The binder, an antibody Fv, covers a patch of short strands and adjoining loops on a MoaD/ThiS family protein from Streptosporangiales. Arginines and acidic residues share this surface with leucines and glycines.

The target sequence is: MTTFRVSGALLRFTDFQPRLRVADGTVQSAIDELVGRYPGMAEVLYDRNGRLRRTHRFALNGELLTGRFLHLEVGSDDQIDILLAVSGG

The starting design is: VH: EVQLVESGGGLVKPGGSLRLSCAASGFTFSDHAMSWVRQTPEKRLEWVATISFRGSRRYFPDSVQGRFTISRDNAKNSLYLQMNSLRAEDTAVYYCARIEKNEFIKAMDSWGQGTTVTVSS VL: DIVMTQTPLSLSVTPGQPASISCKSSQSLEDYTDNNYLNWYLQKPGQSPQLLIYLASNRFSGVPDRFSGSGSGTDFTLKISRVEAEDVGVYYCLQLYDYPYTFGGGTKVEIK

Here is the predicted structure of the unmutated complex.
Amino acid sequence: MTTFRVSGALLRFTDFQPRLRVADGTVQSAIDELVGRYPGMAEVLYDRNGRLRRTHRFALNGELLTGRFLHLEVGSDDQIDILLAVSGG
Amino acid sequence: EVQLVESGGGLVKPGGSLRLSCAASGFTFSDHAMSWVRQTPEKRLEWVATISFRGSRRYFPDSVQGRFTISRDNAKNSLYLQMNSLRAEDTAVYYCARIEKNEFIKAMDSWGQGTTVTVSS
Amino acid sequence: DIVMTQTPLSLSVTPGQPASISCKSSQSLEDYTDNNYLNWYLQKPGQSPQLLIYLASNRFSGVPDRFSGSGSGTDFTLKISRVEAEDVGVYYCLQLYDYPYTFGGGTKVEIK
Repeated sequence: MTTFRVSGALLRFTDFQPRLRVADGTVQSAIDELVGRYPGMAEVLYDRNGRLRRTHRFALNGELLTGRFLHLEVGSDDQIDILLAVSGG
Repeated sequence: EVQLVESGGGLVKPGGSLRLSCAASGFTFSDHAMSWVRQTPEKRLEWVATISFRGSRRYFPDSVQGRFTISRDNAKNSLYLQMNSLRAEDTAVYYCARIEKNEFIKAMDSWGQGTTVTVSS
Repeated sequence: DIVMTQTPLSLSVTPGQPASISCKSSQSLEDYTDNNYLNWYLQKPGQSPQLLIYLASNRFSGVPDRFSGSGSGTDFTLKISRVEAEDVGVYYCLQLYDYPYTFGGGTKVEIK
């Protein structure tokens, strides 16, 4: 099982569960399982055209995901973070 | 102060092996992905490997895939590069580099001084 | 793989004059958040590379404001408004958009 971590405003869409286990697969399949379990996340993460909104970013094992990251493999030791895309310090 | 110190470089014949080490201090090592980057005698920079902060994921270019292994020991604040089946084109200065963990900065923000690997008959 | 092409290969500059270095990528480095994952590094003689610019245009901490980065997509520029003796070295661009991460071939900056 791969671990999703959500925090902040996203918690209301996962019944306030900060860590969620999903089947191993790809980043895309992990997101698909998350939004299938919590349908409210679909509108938060995707626009009406099915593209990822720029309001949130993803990290895998502490590294910011860029490029064609949706096809990257994920397994039972992996952690995916959903991050709010705001200016930090 | 962030410090990265590479060691283990040397002269080796083609087909041989070397293990490089990188000792980290001045930051929380287990929070950062780490990379190896090499600089050829022609001064070209080439990314060699990246390892995730827990060591669960490892990434390599095709030029070293299957010959090099990257590992880390977070208890010892140490990063390693095992280089096997070495070739002349692997001759380079090998740098250890830290990946910035800030979600708004994707960069190799700290580099060590390098260790020289020479692969020669 | 994303090919990074730097021009010129070398640049000889009178002290106090501007310098401009180009880096072009074979694919866009812009992600869905409109960020461009292009870094600039300076390697001074006898030293390891040091980060100058991240996300194409942001100066890293401690980098003088005479350094500026610009560009998006596939075309990026590093400018030095007034070159000083301490700016001598080789400048590299690096894309961190997709694996494998790739560097430009370098631009040597010298004082004449």

All structures and binding outcomes described here come from a predictive model, and none is measured. Residues are numbered sequentially along each chain, and those of the antibody are marked heavy or light. Each variant is compared with the parent sequence, meaning the best design so far.

Under light Y97R, predicted affinity for the target goes down. The original tyrosine, in CDR-L3, rests against target G67 while its backbone hydrogen-bonds to target T66 and G67. The arginine variant cannot be placed reliably on the target, so there are no new contacts to explain the loss. Tyrosine stays.

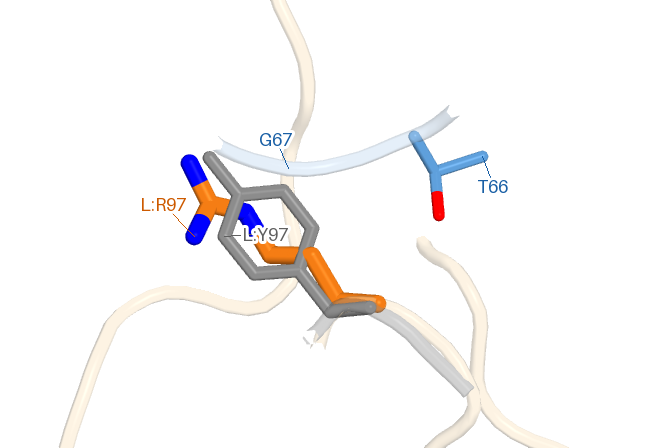
Light Y97R is shown with target T66 and G67, with the old side chain gray, the new one orange and the target residues blue. Throughout, dashed lines are the polar contacts of just the one model drawn; only those that persist from model to model count as bonds in the text.

Light D31T, within CDR-L1, is predicted to disfavor binding. The aspartate forms a salt bridge with target R57, which a neutral threonine cannot reproduce. Losing that charge pair is a plausible cause, although the variant's pose is too uncertain to confirm it. Aspartate is retained.

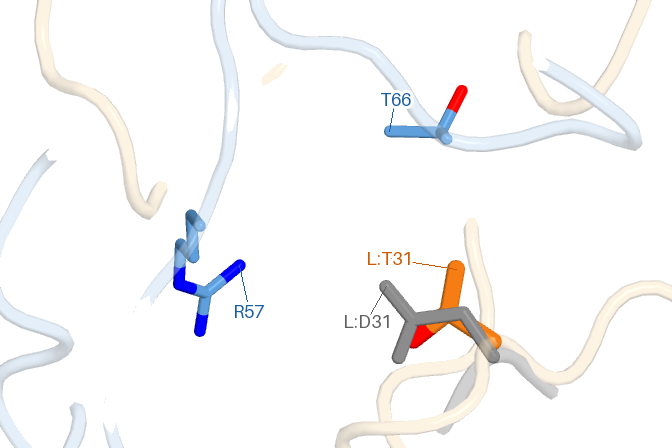
Light D31T is shown with target R57 and T66.

The heavy S56P variant is modelled to bind more tightly than the parent sequence. The CDR-H2 serine only grazes target N61, D77 and D78, and proline makes no lasting contact. The pose shifts, however: light D98 gains a salt bridge with target R68, and heavy E103 moves from target L83 to L64, while some packing against target V86 and E63 is lost. Proline restricts the backbone, so it may act indirectly through the shape of the loop. The swap is carried forward.

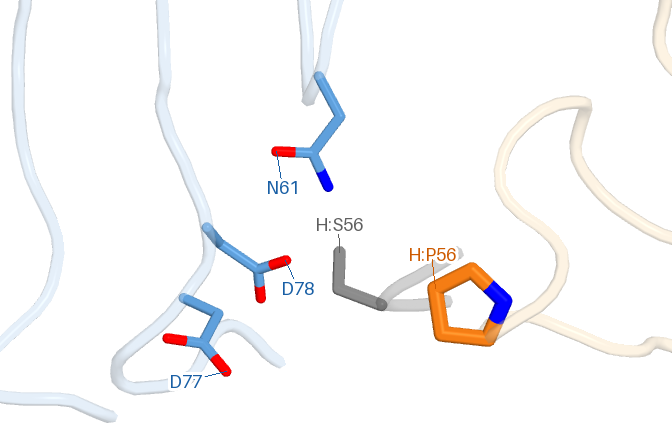
Heavy S56P is shown with target N61, D77 and D78.

The computed binding call for heavy K101Q is a large gain. The CDR-H3 lysine has no stable partner on the target, whereas glutamine hydrogen-bonds to the backbone of target L64. Nearby, heavy E103 leaves that leucine, settles against target R57 and A85, and forms a salt bridge with the arginine. A neutral amide probably helps both by donating a hydrogen bond and by removing a positive charge near an arginine-rich surface. Glutamine joins proline in the parent sequence.

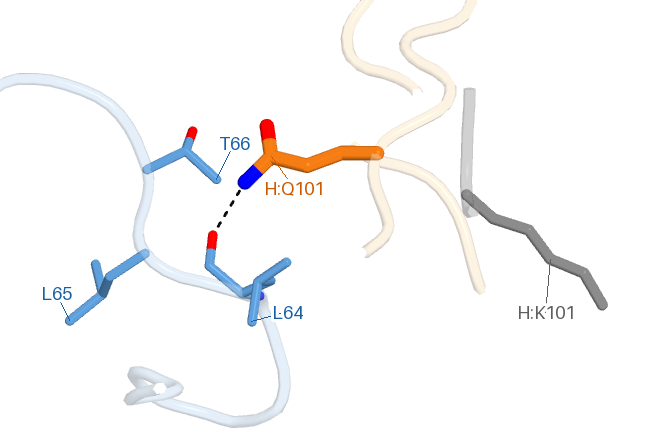
Heavy K101Q is shown with target L64, L65 and T66, with the old binder laid onto the new pose.

From what the model says, light D98W likely diminishes binding greatly. The CDR-L3 aspartate pairs with the charge of target R68. Tryptophan spreads across target T66, G67, R68, F69 and L72 but gives up that salt bridge, and the one between heavy E103 and target R57 also disappears. Broader contact apparently does not repay the lost charge pairs, and the swap is dropped.

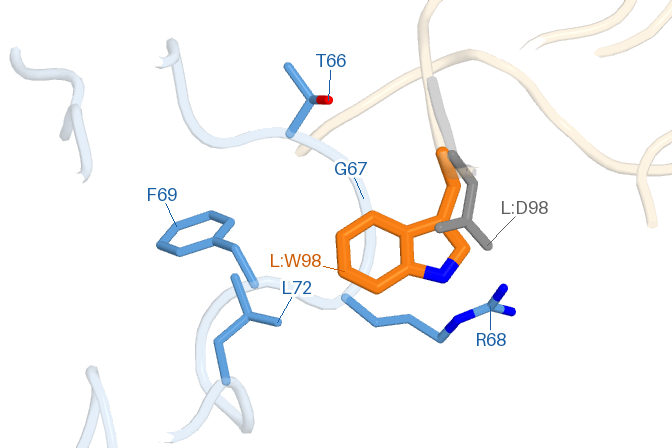
Light D98W is shown with target T66, G67, R68, F69 and L72, with the old binder laid onto the new pose.

Under light Y37Q, predicted affinity falls steeply. This CDR-L1 tyrosine lies against target T66 and G67, while glutamine reaches only the threonine. Elsewhere, heavy E103 loses its salt bridge with target R57, and heavy R54 approaches the like charge of target R5. Glycine leaves the backbone accessible to a flat ring, which may be why a flexible amide substitutes poorly. The parent sequence stands.

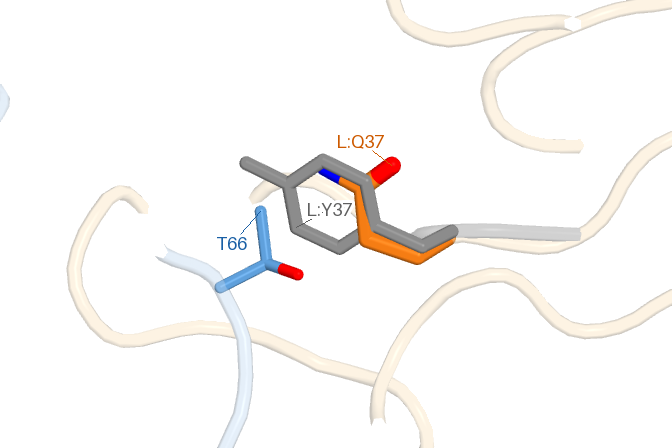
Light Y37Q is shown with target T66, with the old binder laid onto the new pose.

Heavy F53K, within CDR-H2, is predicted to favor binding. Phenylalanine simply leans on target G62 and E63. Lysine keeps both contacts and adds a hydrogen bond to the glycine's backbone, while its own backbone bonds to the glutamate; heavy R54 meanwhile loses touch with target N61. This polar, acidic turn seems to suit a long, positively charged side chain better than a nonpolar ring. Lysine enters the parent sequence.

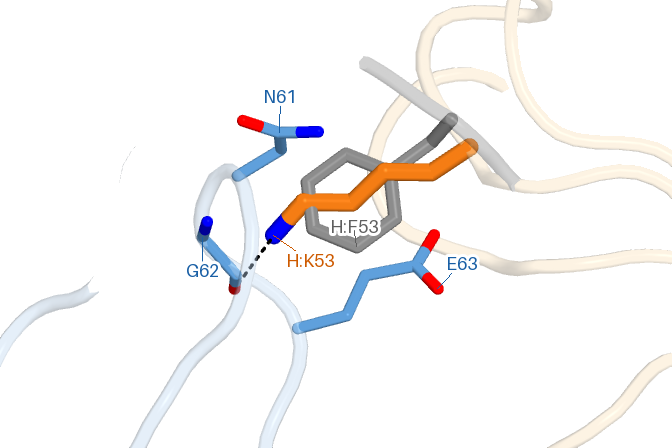
Heavy F53K is shown with target N61, G62 and E63.

The light T33E variant is expected to bind far less tightly than the parent sequence. The CDR-L1 threonine touches target R57, and glutamate touches both target R54 and R57 without forming a salt bridge to either. At the same time, heavy E103 loses its bridge to target R57 and its contact with target A85. The longer acid may disturb an arginine that already has a partner. Threonine stays.

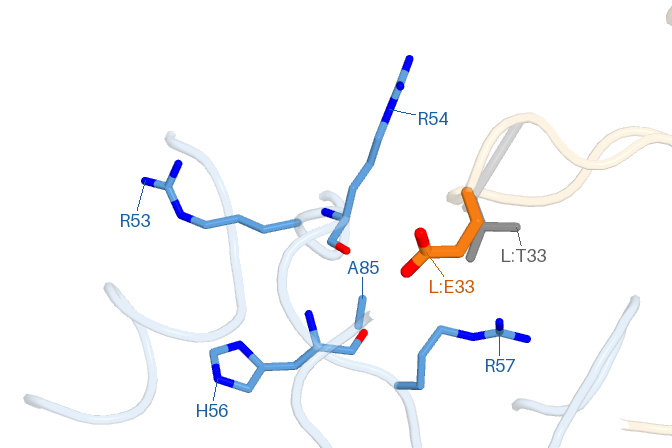
Light T33E is shown with target R53, R54, H56, R57 and A85.

The computed binding call for light D98N is a large loss. Asparagine is nearly the same shape as aspartate and still lies against target R68, but the salt bridge is gone, with no other contact changing. Since tryptophan also keeps the packing and loses the bridge, the negative charge is very probably what matters here. Aspartate is kept.

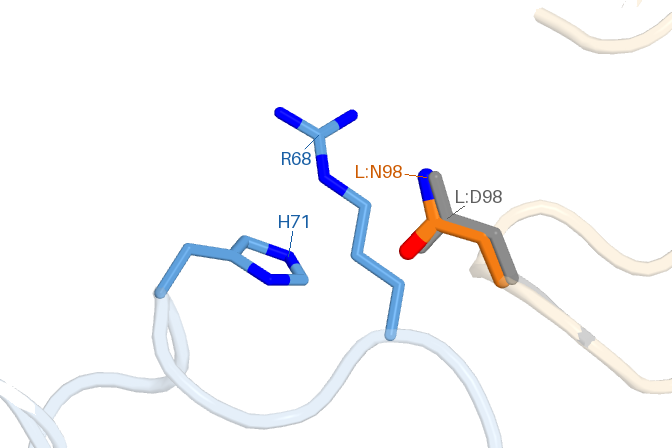
Light D98N is shown with target R68 and H71.

According to the model, light D34R likely has little effect on binding. The CDR-L1 aspartate forms a salt bridge with target R54, and arginine instead sits against that residue, bringing like charges together. Heavy E103 also loses some packing against target R57. These contacts do not readily explain the neutral result, though the new packing may offset some repulsion. Evidently salt bridges are not all equally valuable. The parent sequence is unchanged.

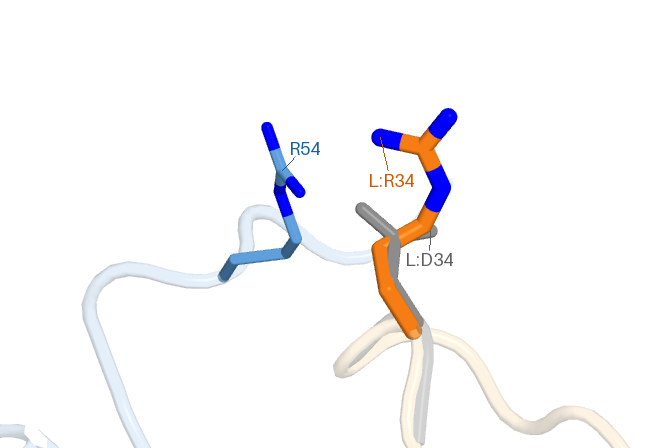
Light D34R is shown with target R54.

Under heavy A33G, predicted affinity holds about steady. Both alanine and glycine at this CDR-H1 position merely brush target E63, so the methyl group seems to contribute little. A new hydrogen bond from heavy R54 to the backbone of target N61 brings no clear advantage, and alanine stays.

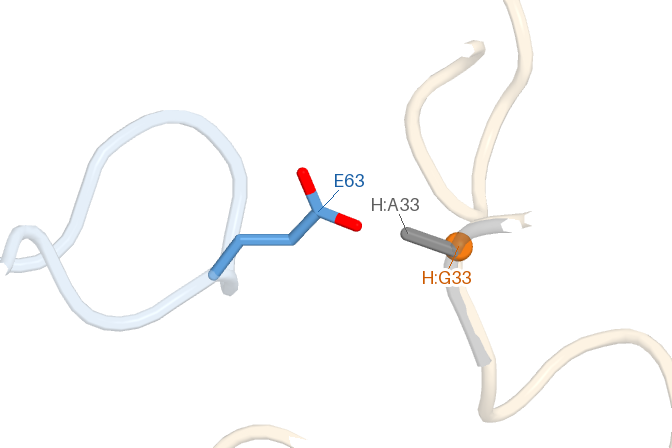
Heavy A33G is shown with target E63.

Light Y37R, within CDR-L1, is predicted to disfavor binding strongly. It removes the ring that covers target T66 and G67, and no dependable pose emerges to show what arginine does instead. Taken with the glutamine variant, the result suggests that a long polar side chain cannot replace the aromatic packing. The swap is set aside.

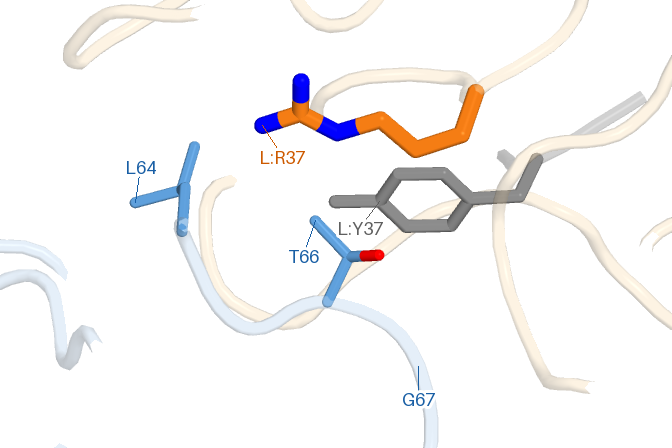
Light Y37R is shown with target L64, T66 and G67.

The heavy N102Y variant is modelled to bind much less tightly than the parent sequence. The CDR-H3 asparagine scarcely reaches target L64, and tyrosine finds no consistent contact. Yet the pose shifts, and heavy K53 loses its hydrogen bonds to target G62 and E63, while heavy R54 gains bonds to target N61 and Q79. The cost appears indirect, perhaps because the bulky ring alters how the loop sits. Asparagine is retained.

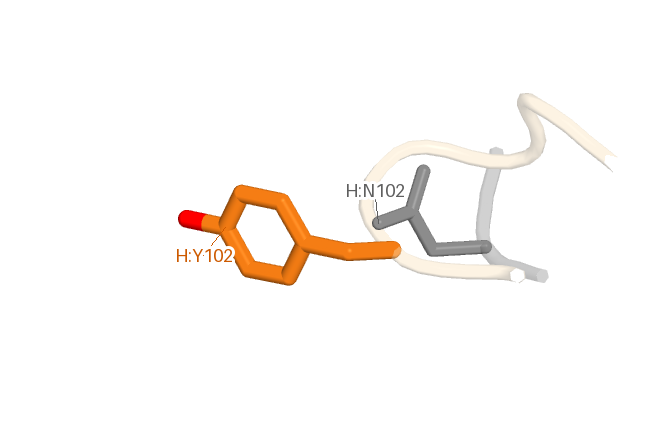
Heavy N102Y is shown with the old binder laid onto the new pose and no target residue close enough to draw.

The computed binding call for heavy S52A is essentially no change. Serine and alanine at this CDR-H2 position each make only glancing contact with target E63, and the other contacts persist. The hydroxyl seems dispensable, but removing it offers no benefit, so serine stays.

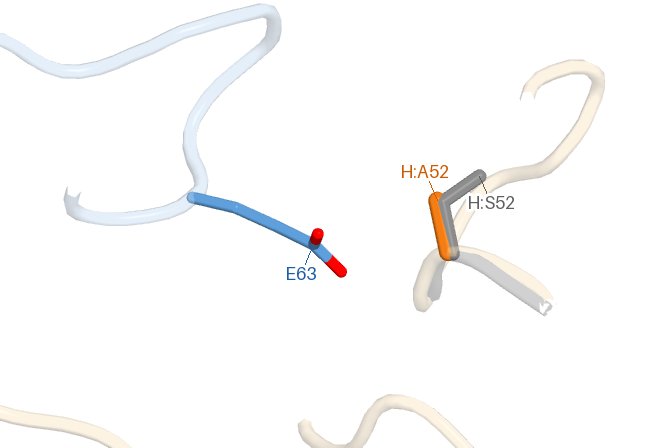
Heavy S52A is shown with target E63.

From what the model says, light Y37D likely diminishes binding. Aspartate exchanges the tyrosine's packing against target T66 and G67 for a hydrogen bond to the glycine's backbone. Light Y32 loses contact with target R54, while heavy R54 gains a bond to the backbone of target N61. The new bonds may explain why the loss is milder than with glutamine or arginine, but all three replacements point to the value of the ring. Tyrosine is kept.

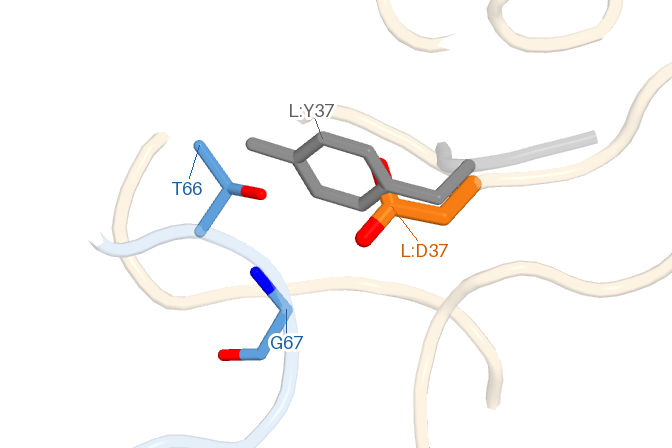
Light Y37D is shown with target T66 and G67.

The best design overall combines heavy S56P, K101Q and F53K with an unchanged light chain. It is predicted to bind far better than the starting design, and its interface is modelled with confidence.

Its sequence is: VH: EVQLVESGGGLVKPGGSLRLSCAASGFTFSDHAMSWVRQTPEKRLEWVATISKRGPRRYFPDSVQGRFTISRDNAKNSLYLQMNSLRAEDTAVYYCARIEQNEFIKAMDSWGQGTTVTVSS VL: DIVMTQTPLSLSVTPGQPASISCKSSQSLEDYTDNNYLNWYLQKPGQSPQLLIYLASNRFSGVPDRFSGSGSGTDFTLKISRVEAEDVGVYYCLQLYDYPYTFGGGTKVEIK

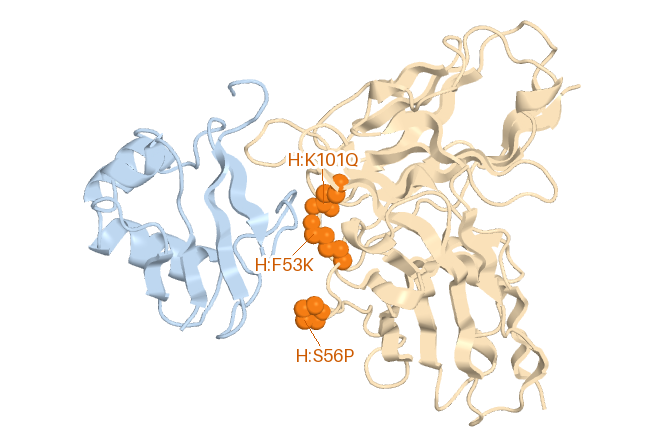
The whole final complex is shown with the target pale blue, the binder pale orange and the side chains that differ from the start as orange spheres.

The predictions favor a binder that meets the target loop from G62 to R68 with hydrogen bonds, aromatic packing and a well-placed acid. Lysine at heavy 53 and glutamine at heavy 101 bond to the backbone of target G62 and L64, respectively. Tyrosines at light 37 and 97 cover the stretch around target G67, and aspartate at light 98 pairs with target R68. Proline at heavy 56 appears to help indirectly. Beside target R57, the predictions favor a small threonine at light 33 and an undisturbed salt bridge from heavy E103, whose importance is inferred from swaps elsewhere. Aspartate is preferred to threonine at light 31, which contacts target G67 in the final pose.

The predictions argue against neutralizing light D98, trading either tyrosine for a nonaromatic polar residue, adding an acid at light 33, or placing a bulky ring at heavy 102. Light 34, heavy 33 and heavy 52 tolerate the swaps tried, with no predicted gain.